Designing a minibinder for a DUF6285 domain-containing protein

Our target was a DUF6285 domain-containing protein from Thermomonosporaceae.

Its sequence, possibly a single domain, was: MSPPHDAPDARELVAAVREFLERDVLGALHGGTRYHCLVAINVLGVVERELLLGAEHRERHRRRLAALGFADDASLAAALRSGALDDRYEEVKAALTAMVRDKLAVAAPGRADDDRPAGGGDGP

The starting minibinder was: MESFKELAKELYEFFYENFYESFYDFVSKDPDISDEEFFESFKELFEKVFGPYSIYLLINIYK

In silico complex, binder last:
């Protein structure tokens, strides 16, 4: 219901272009042009993950900011620089770390694609 | 305040290093890329991809 009913959607269109480049174009390229095609393929993957995950990440971030008492990044940053949150260090650290992990899920999925099936992924 | 500047720096470096390694792993299939050419491409990608979404908060805390 949330996405438009136009088919294909934006993520599907981006995926189609990336797959075309990988499957049909990359093998015919050499040297610097091939390298730039690899970069383009990587960037299209980033866009796909932003389209897939971005709204959820923005909502989570808004909720984390609100839990700290702020409506946006700029006001949080100013409060942190002023010392207003010095007594809430661990809470701020948890919120900022979670934000960075969400951004890694988009930018570098092999590093922050935290899809571990069990909740105890670091146990023996 | 000093604690939060160090935290922002640590998180920025964490993101930078992970994105660097992911990007390197992805493009290392190209047989003859110079270190300089790779680094310039990475800087451009990092600034264009990361900036619109994420670095504003960390930069504002750190600076």
């Amino acid at each position: 219901m949330s996405p438009p009913h136009d088919a294909p959607d934006a993520r599907e269109l981006v995926a189609a272009v990336r797959e075309f480049l990988e499957r049909d174009v990359l093998g015919a390229l050499h040297g610097g042009t091939r390298y730039h095609c690899l970069v383009a393929i990587n960037v299209l993957g980033v866009v796909e993950r932003e389209l897939l995950l971005g709204a959820e990440h923005r909502e989570r971030h808004r909720r984390r900011l609100a839990a700290l008492g702020f409506a946006d990044d700029a006001s949080l940053a100013a409060a942190l620089r002023s010392g207003a949150l010095d007594d809430r260090y661990e809470e701020v650290k948890a919120a900022l770390t979670a934000m960075v992990r969400d951004k890694l899920a988009v930018a570098a999925p092999g590093r922050a694609d935290d899809d571990r099936p069990a909740g105890g992924g670091d146990g023996p | 305040m000093e604690s939060f500047k160090e935290l922002a720096k640590e998180l920025y470096e964490f993101f930078y290093e992970n994105f660097y390694e992911s990007f390197y792993d992805f493009v290392s299939k190209d047989p003859d890329i110079s270190d300089e050419e790779f680094f310039e491409s990475f800087k451009e990608l990092f600034e264009k991809v990361f900036g619109p979404y994420s670095i504003y908060l960390l930069i504002n805390i750190y600076k």

All structures and effects on binding were computed predictions, not measurements.

We began with the binder mutations N18L, F39E and Y53G, which kept predicted binding steady. In helix 1, Leu18 retained asparagine's contacts with the target's Leu104 and Arg111 and also reached Asp114 and Arg116, without evident benefit. Positions 39 and 53 had little or no contact. The starting design remained the template, the best design so far, on which each step was built.

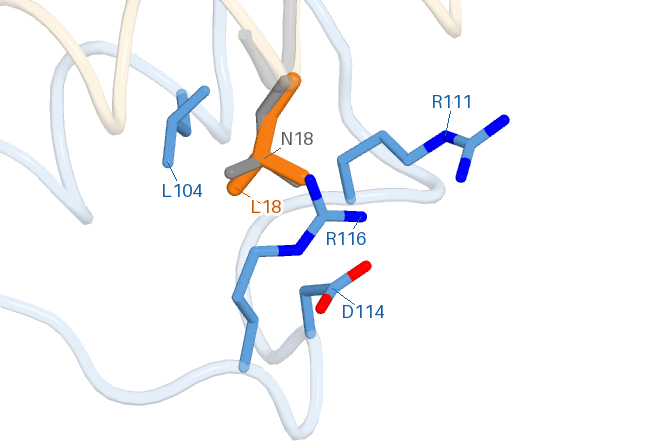
N18L is shown by target Leu104, Arg111, Asp114 and Arg116, with the old side chain gray, the new orange and the target blue. Throughout, dashed lines are the polar contacts of just the one model drawn; the text goes by what most predictions agree on, which may be fewer bonds.

Following L11N, F19Y, E21D and S54R, the binder was predicted to bind about as strongly as before. Polar Asn11 gave up leucine's packing against the target's Leu96 and Thr97. Perhaps in compensation, Tyr19 hydrogen-bonded to target Asn42 and Arg54 formed a salt bridge with target Glu50. We kept the template.

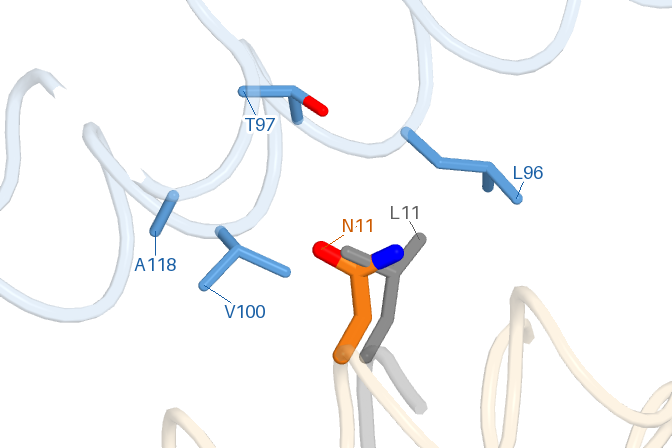
L11N is shown by target Leu96, Thr97 and Val100.

The variant with M1K, L7V, V27F and S41F had lower predicted affinity than the template and was dropped. Val7 preserved contact with the target's Tyr89 and Lys93, but Lys1 let go of target Arg81 and Asp86. Both new phenylalanines lost target Tyr35, to which Ser41 had hydrogen-bonded, and met Val39 instead.

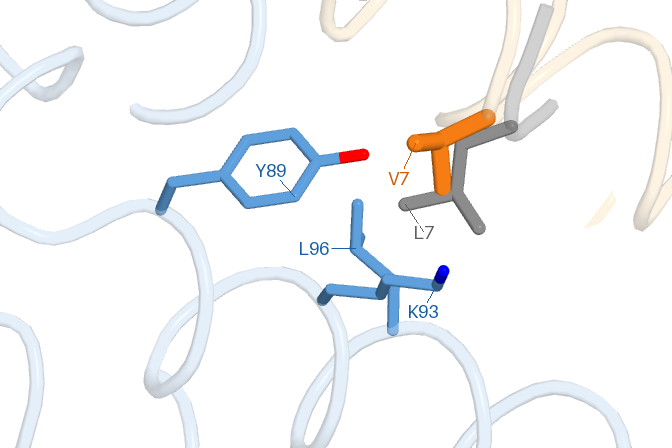
L7V is shown by target Tyr89, Lys93 and Leu96.

When S3T, L11F, E21R and Y56V were introduced, the predicted verdict was impairment. Phe11 touched the same residues as leucine, although nearby Phe15 lost the target's Val100. Reversing the charge at position 21 broke a salt bridge with target Arg111, a plausible cost. The template stayed.

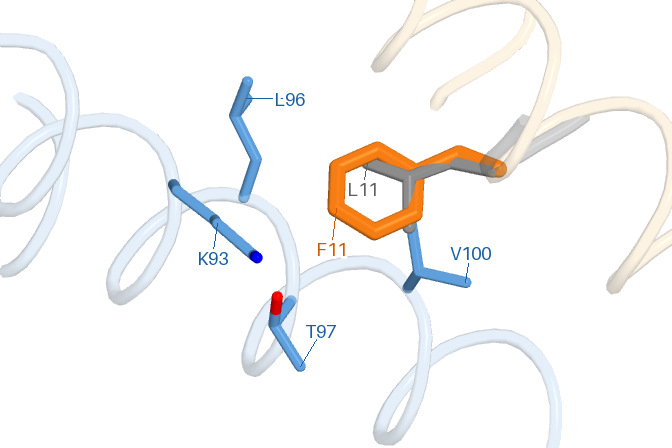
L11F is shown by target Leu96, Thr97 and Val100.

In step five, F14K, N18D, F26H and F38A left modelled binding about level and were not kept. His26 lay against the target's Leu38, Ile41 and Asn42, as phenylalanine had, and added a hydrogen bond to the Leu38 backbone. Lys14 lost target Val100 and Leu104, and the contacts did not show why that was tolerated.

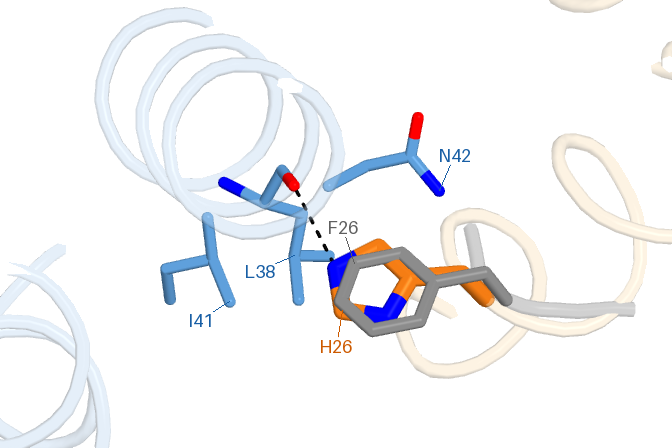
F26H is shown by target Leu38, Ile41 and Asn42.

Following E21M, L45Y and L58I, expected binding was much as before, so the template stood. Uncharged Met21 still touched the target's Arg111 but could not form the salt bridge. In helix 2, Tyr45 reached target Val39 and Val43 and hydrogen-bonded to Asn42, where leucine had made no lasting contact. Gain and loss may have cancelled.

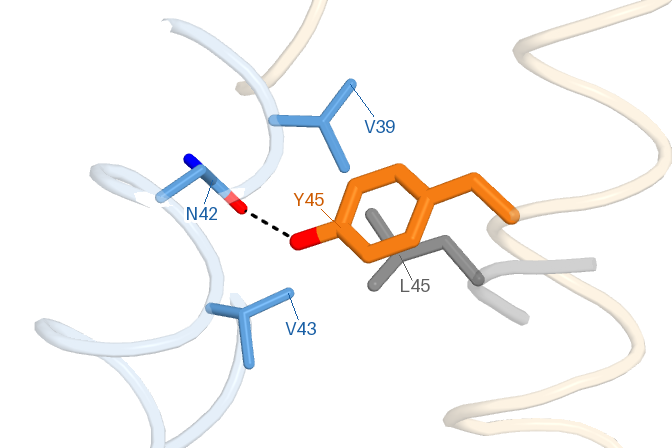
L45Y is shown by target Val39, Asn42 and Val43.

The variant carrying L11A, F15W, Y53Q and K63Y fell below the template in computed affinity and was set aside. Short Ala11 no longer reached the target's Leu96 and Thr97, while Trp15, despite its larger ring, lost target Ala107. Together they may have loosened the hydrophobic face of helix 1.

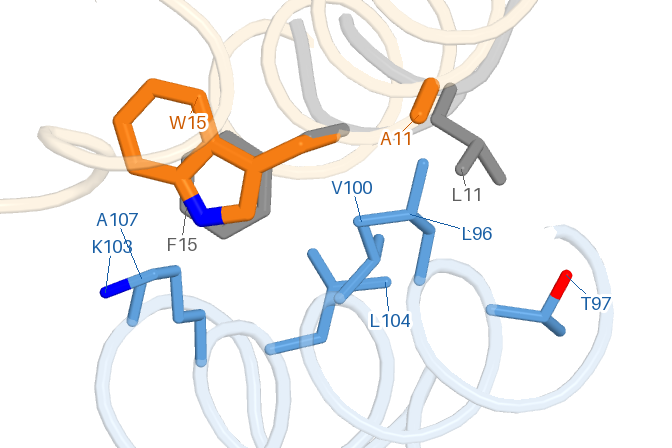
F15W and L11A are shown by target Leu96, Val100, Leu104 and Ala107.

With V27T, P31A and S41T introduced, the predicted verdict was improvement. Thr27 kept the target's Tyr35 and added Leu38 and Val39. Thr41, in helix 2, lost serine's hydrogen bond but packed against target Tyr35 and Val39. Position 31 made no stable contact either way. Small, branched threonine may have suited this partly hydrophobic patch, though no mutation was tested alone. All three entered the template.

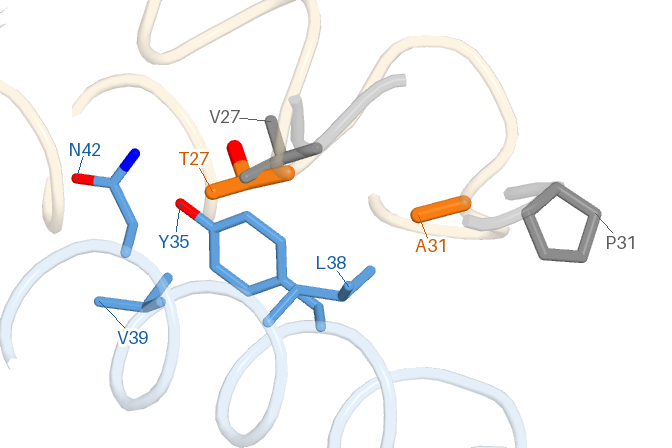
V27T and P31A are shown with target Tyr35, Leu38 and Val39.

In step nine, F14N, F26L, I33T and F38Y lowered predicted binding and were discarded. Asn14 lost the target's Val100 and only grazed Leu104, while Leu26 lost target Leu38 and Ile41. Positions 33 and 38 still touched target Tyr35, so removing the aromatic rings from helix 1 seemed the likelier cause.

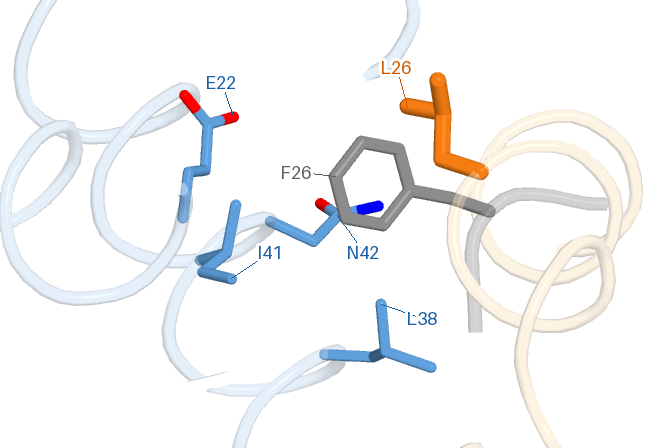
F26L is shown by target Leu38, Ile41 and Asn42.

Following L11R, F14L, F19Y and T27W, the binder was predicted to bind far more weakly. Arg11 brought a charge beside the target's hydrophobic Leu96 and Val100, which was probably costly, and Leu14 fell short of target Leu104. Bulky Trp27 kept target Tyr35 but lost threonine's contacts with Leu38 and Val39. None was carried forward.

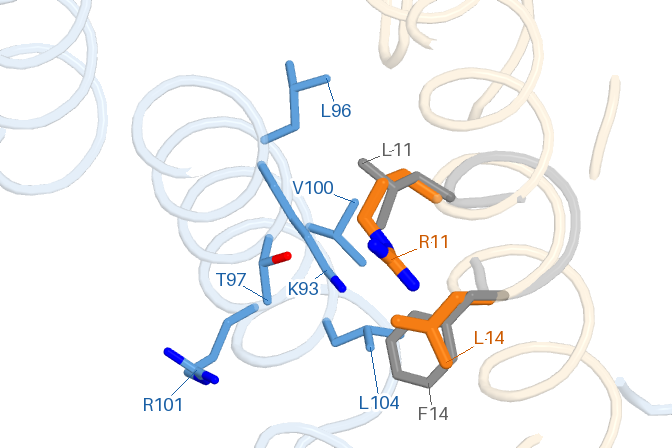
L11R and F14L are shown by target Leu96, Thr97, Val100 and Leu104.

The variant with F26K, T41S and Y53G had lower modelled affinity than the template, which we retained. Flexible, charged Lys26 only brushed the target's Leu38 and Asn42, where the ring had packed. Ser41, lacking threonine's methyl group, lost target Val39, and Gly53 gave up a hydrogen bond to target Glu50. Any of these could have contributed.

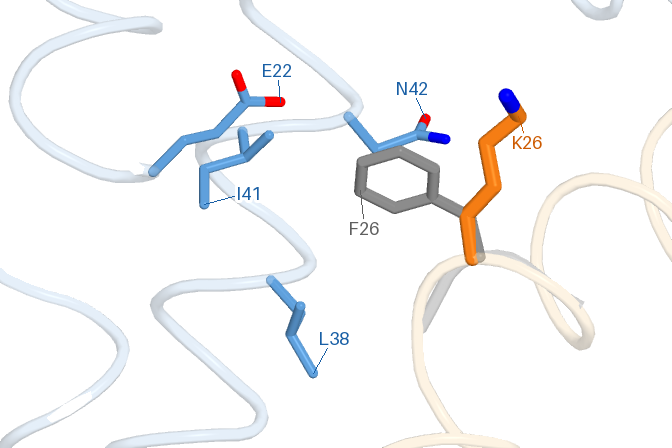
F26K is shown by target Leu38, Ile41 and Asn42.

When E37D, F38M, I55V and L57M went in, the computed verdict was essentially no change. The shorter Asp37 lost a hydrogen bond to the target's His36. In helix 3, Met57 held target Asp73, Leu76 and Met99 but lost Ala77 and Leu96. The missing contacts appeared dispensable here, and the template stayed.

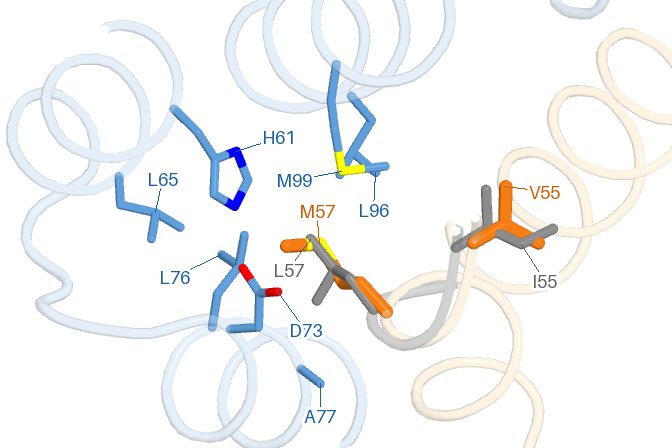
L57M and I55V are shown with target Asp73, Leu76, Leu96 and Met99.

In step thirteen, E2L, N18L, D30R and N60L raised predicted binding. Leu18 again added the target's Asp114 and Arg116. Where the acidic residues had made no lasting contact, Leu2 formed a backbone hydrogen bond with target Tyr89, and Arg30 formed one with target Arg34, despite their like charges. Arg30 also leaned on target Leu38, whereas Leu60 lost target Ala77 and Arg81.

The binder shifted too, bringing Glu10 to the backbone of target Gly120 and Leu11 to target Ala118. Since N18L had brought no gain with different partners in step one, the benefit may have depended on the combination and its new pose. This became the template.

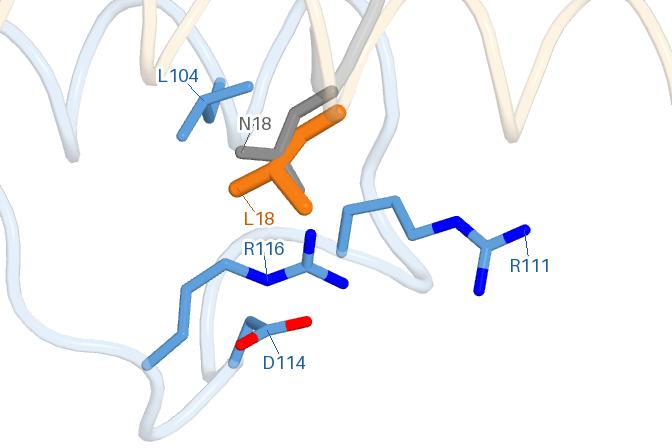
N18L is shown by target Leu104, Arg111, Asp114 and Arg116.

Following F19Y, F23H and S28K, the binder was expected to bind more weakly, and we kept the template. His23 still touched the target's Val39 and now hydrogen-bonded to Asn42, while Tyr19 stayed on target Ala107. These local contacts hardly explained the decline, although backbone hydrogen bonds to target Tyr89 and Lys103 disappeared elsewhere.

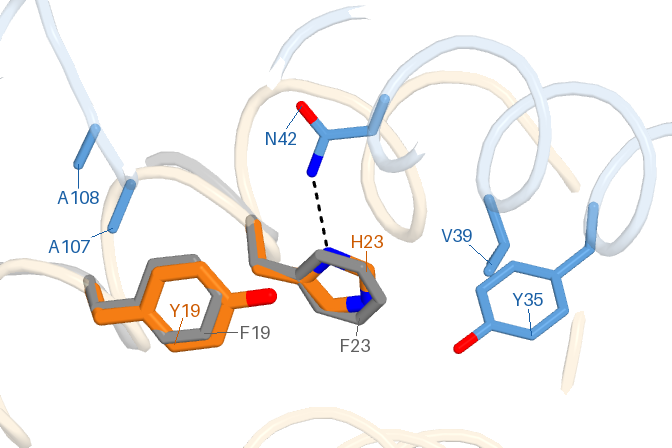
F23H and F19Y are shown by target Val39, Asn42 and Ala107.

The variant carrying L7Y, L18Y and D25Q showed lower predicted affinity and was dropped. Tyr7 gained a hydrogen bond to the target's Thr97, but Tyr18 lost target Asp114 and Arg116, and neutral Gln25 lost a salt bridge with target Arg111. Contacts with target Ala118 through Gly120 also went, suggesting a looser hold on that loop.

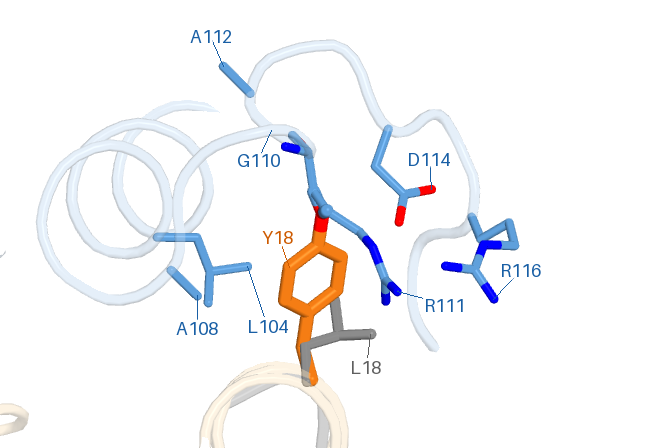
L18Y is shown by target Leu104, Arg111, Asp114 and Arg116.

When F4R, A31P and F38K were introduced, the predicted verdict was severe impairment. The binder could not be placed reliably, so we had only the old contacts to go on. Phe4 had nestled among the target's Leu80, Leu85, Tyr89 and Val92, probably a poor home for a charge. Ala31 and Phe38 had both touched target Tyr35, so that patch may have suffered too. The template stood.

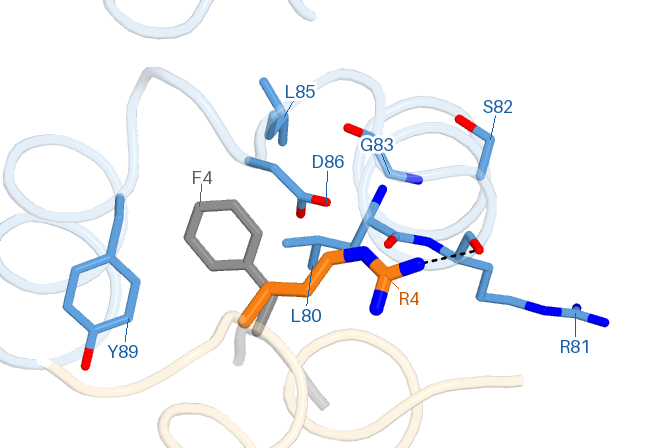
F4R is shown with target Leu80, Leu85 and Tyr89.

In step seventeen, F4W, F14L, E21D and F26Y sharply lowered computed binding and were rejected. The larger Trp4 and Tyr26 kept their predecessors' partners, and Trp4 even hydrogen-bonded to the target's Asp86. However, Leu14 lost target Val100, Leu104 and Ala118, and the shorter Asp21 lost a salt bridge with target Arg116. Those losses offered a likely explanation, though the larger rings could not be cleared of blame.

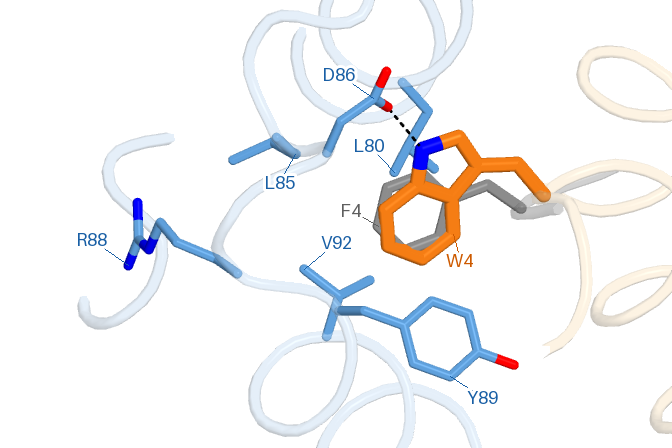
F4W is shown by target Leu80, Leu85, Asp86, Tyr89 and Val92.

The best design was therefore the template from step thirteen, carrying E2L, N18L, V27T, D30R, P31A, S41T and N60L. It had a confidently modelled interface and was predicted to bind far better than the start.

Its sequence was: MLSFKELAKELYEFFYELFYESFYDFTSKRADISDEEFFETFKELFEKVFGPYSIYLLILIYK

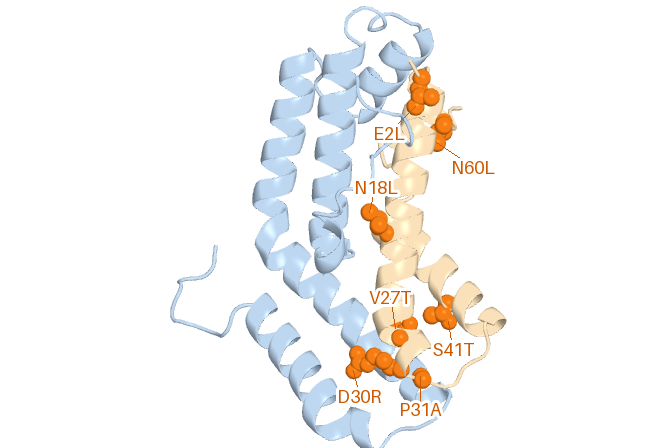
The final complex is shown with the target pale blue, the binder pale orange and the mutated side chains as orange spheres.

So what did this target want? The predictions favored a long hydrophobic face on helix 1. Phe4 sat among the target's Leu80, Leu85, Tyr89 and Val92. The binder's Leu11, Phe14, Phe15 and Leu18 followed the target helix from Leu96 to Arg111 and the loop beyond, while Phe23 and Phe26 covered the patch around target Asn42. Small threonines at binder positions 27 and 41 flanked target Tyr35, and acidic Glu21 and Asp25 paired with target Arg116 and Arg111. Helix 3 added hydrophobic packing around target Leu76 and Leu80.

The predictions argued against positive charge at binder positions 4, 11 and 26, bulky aromatics at 27 and 41, and leucine in place of the rings at 14 and 26. Because mutations always came in groups, these remained inferences, and variants containing Asn11, Lys14 or His26 had held level. Overall, the predictions favored preserving broad packing over trading it for an extra hydrogen bond.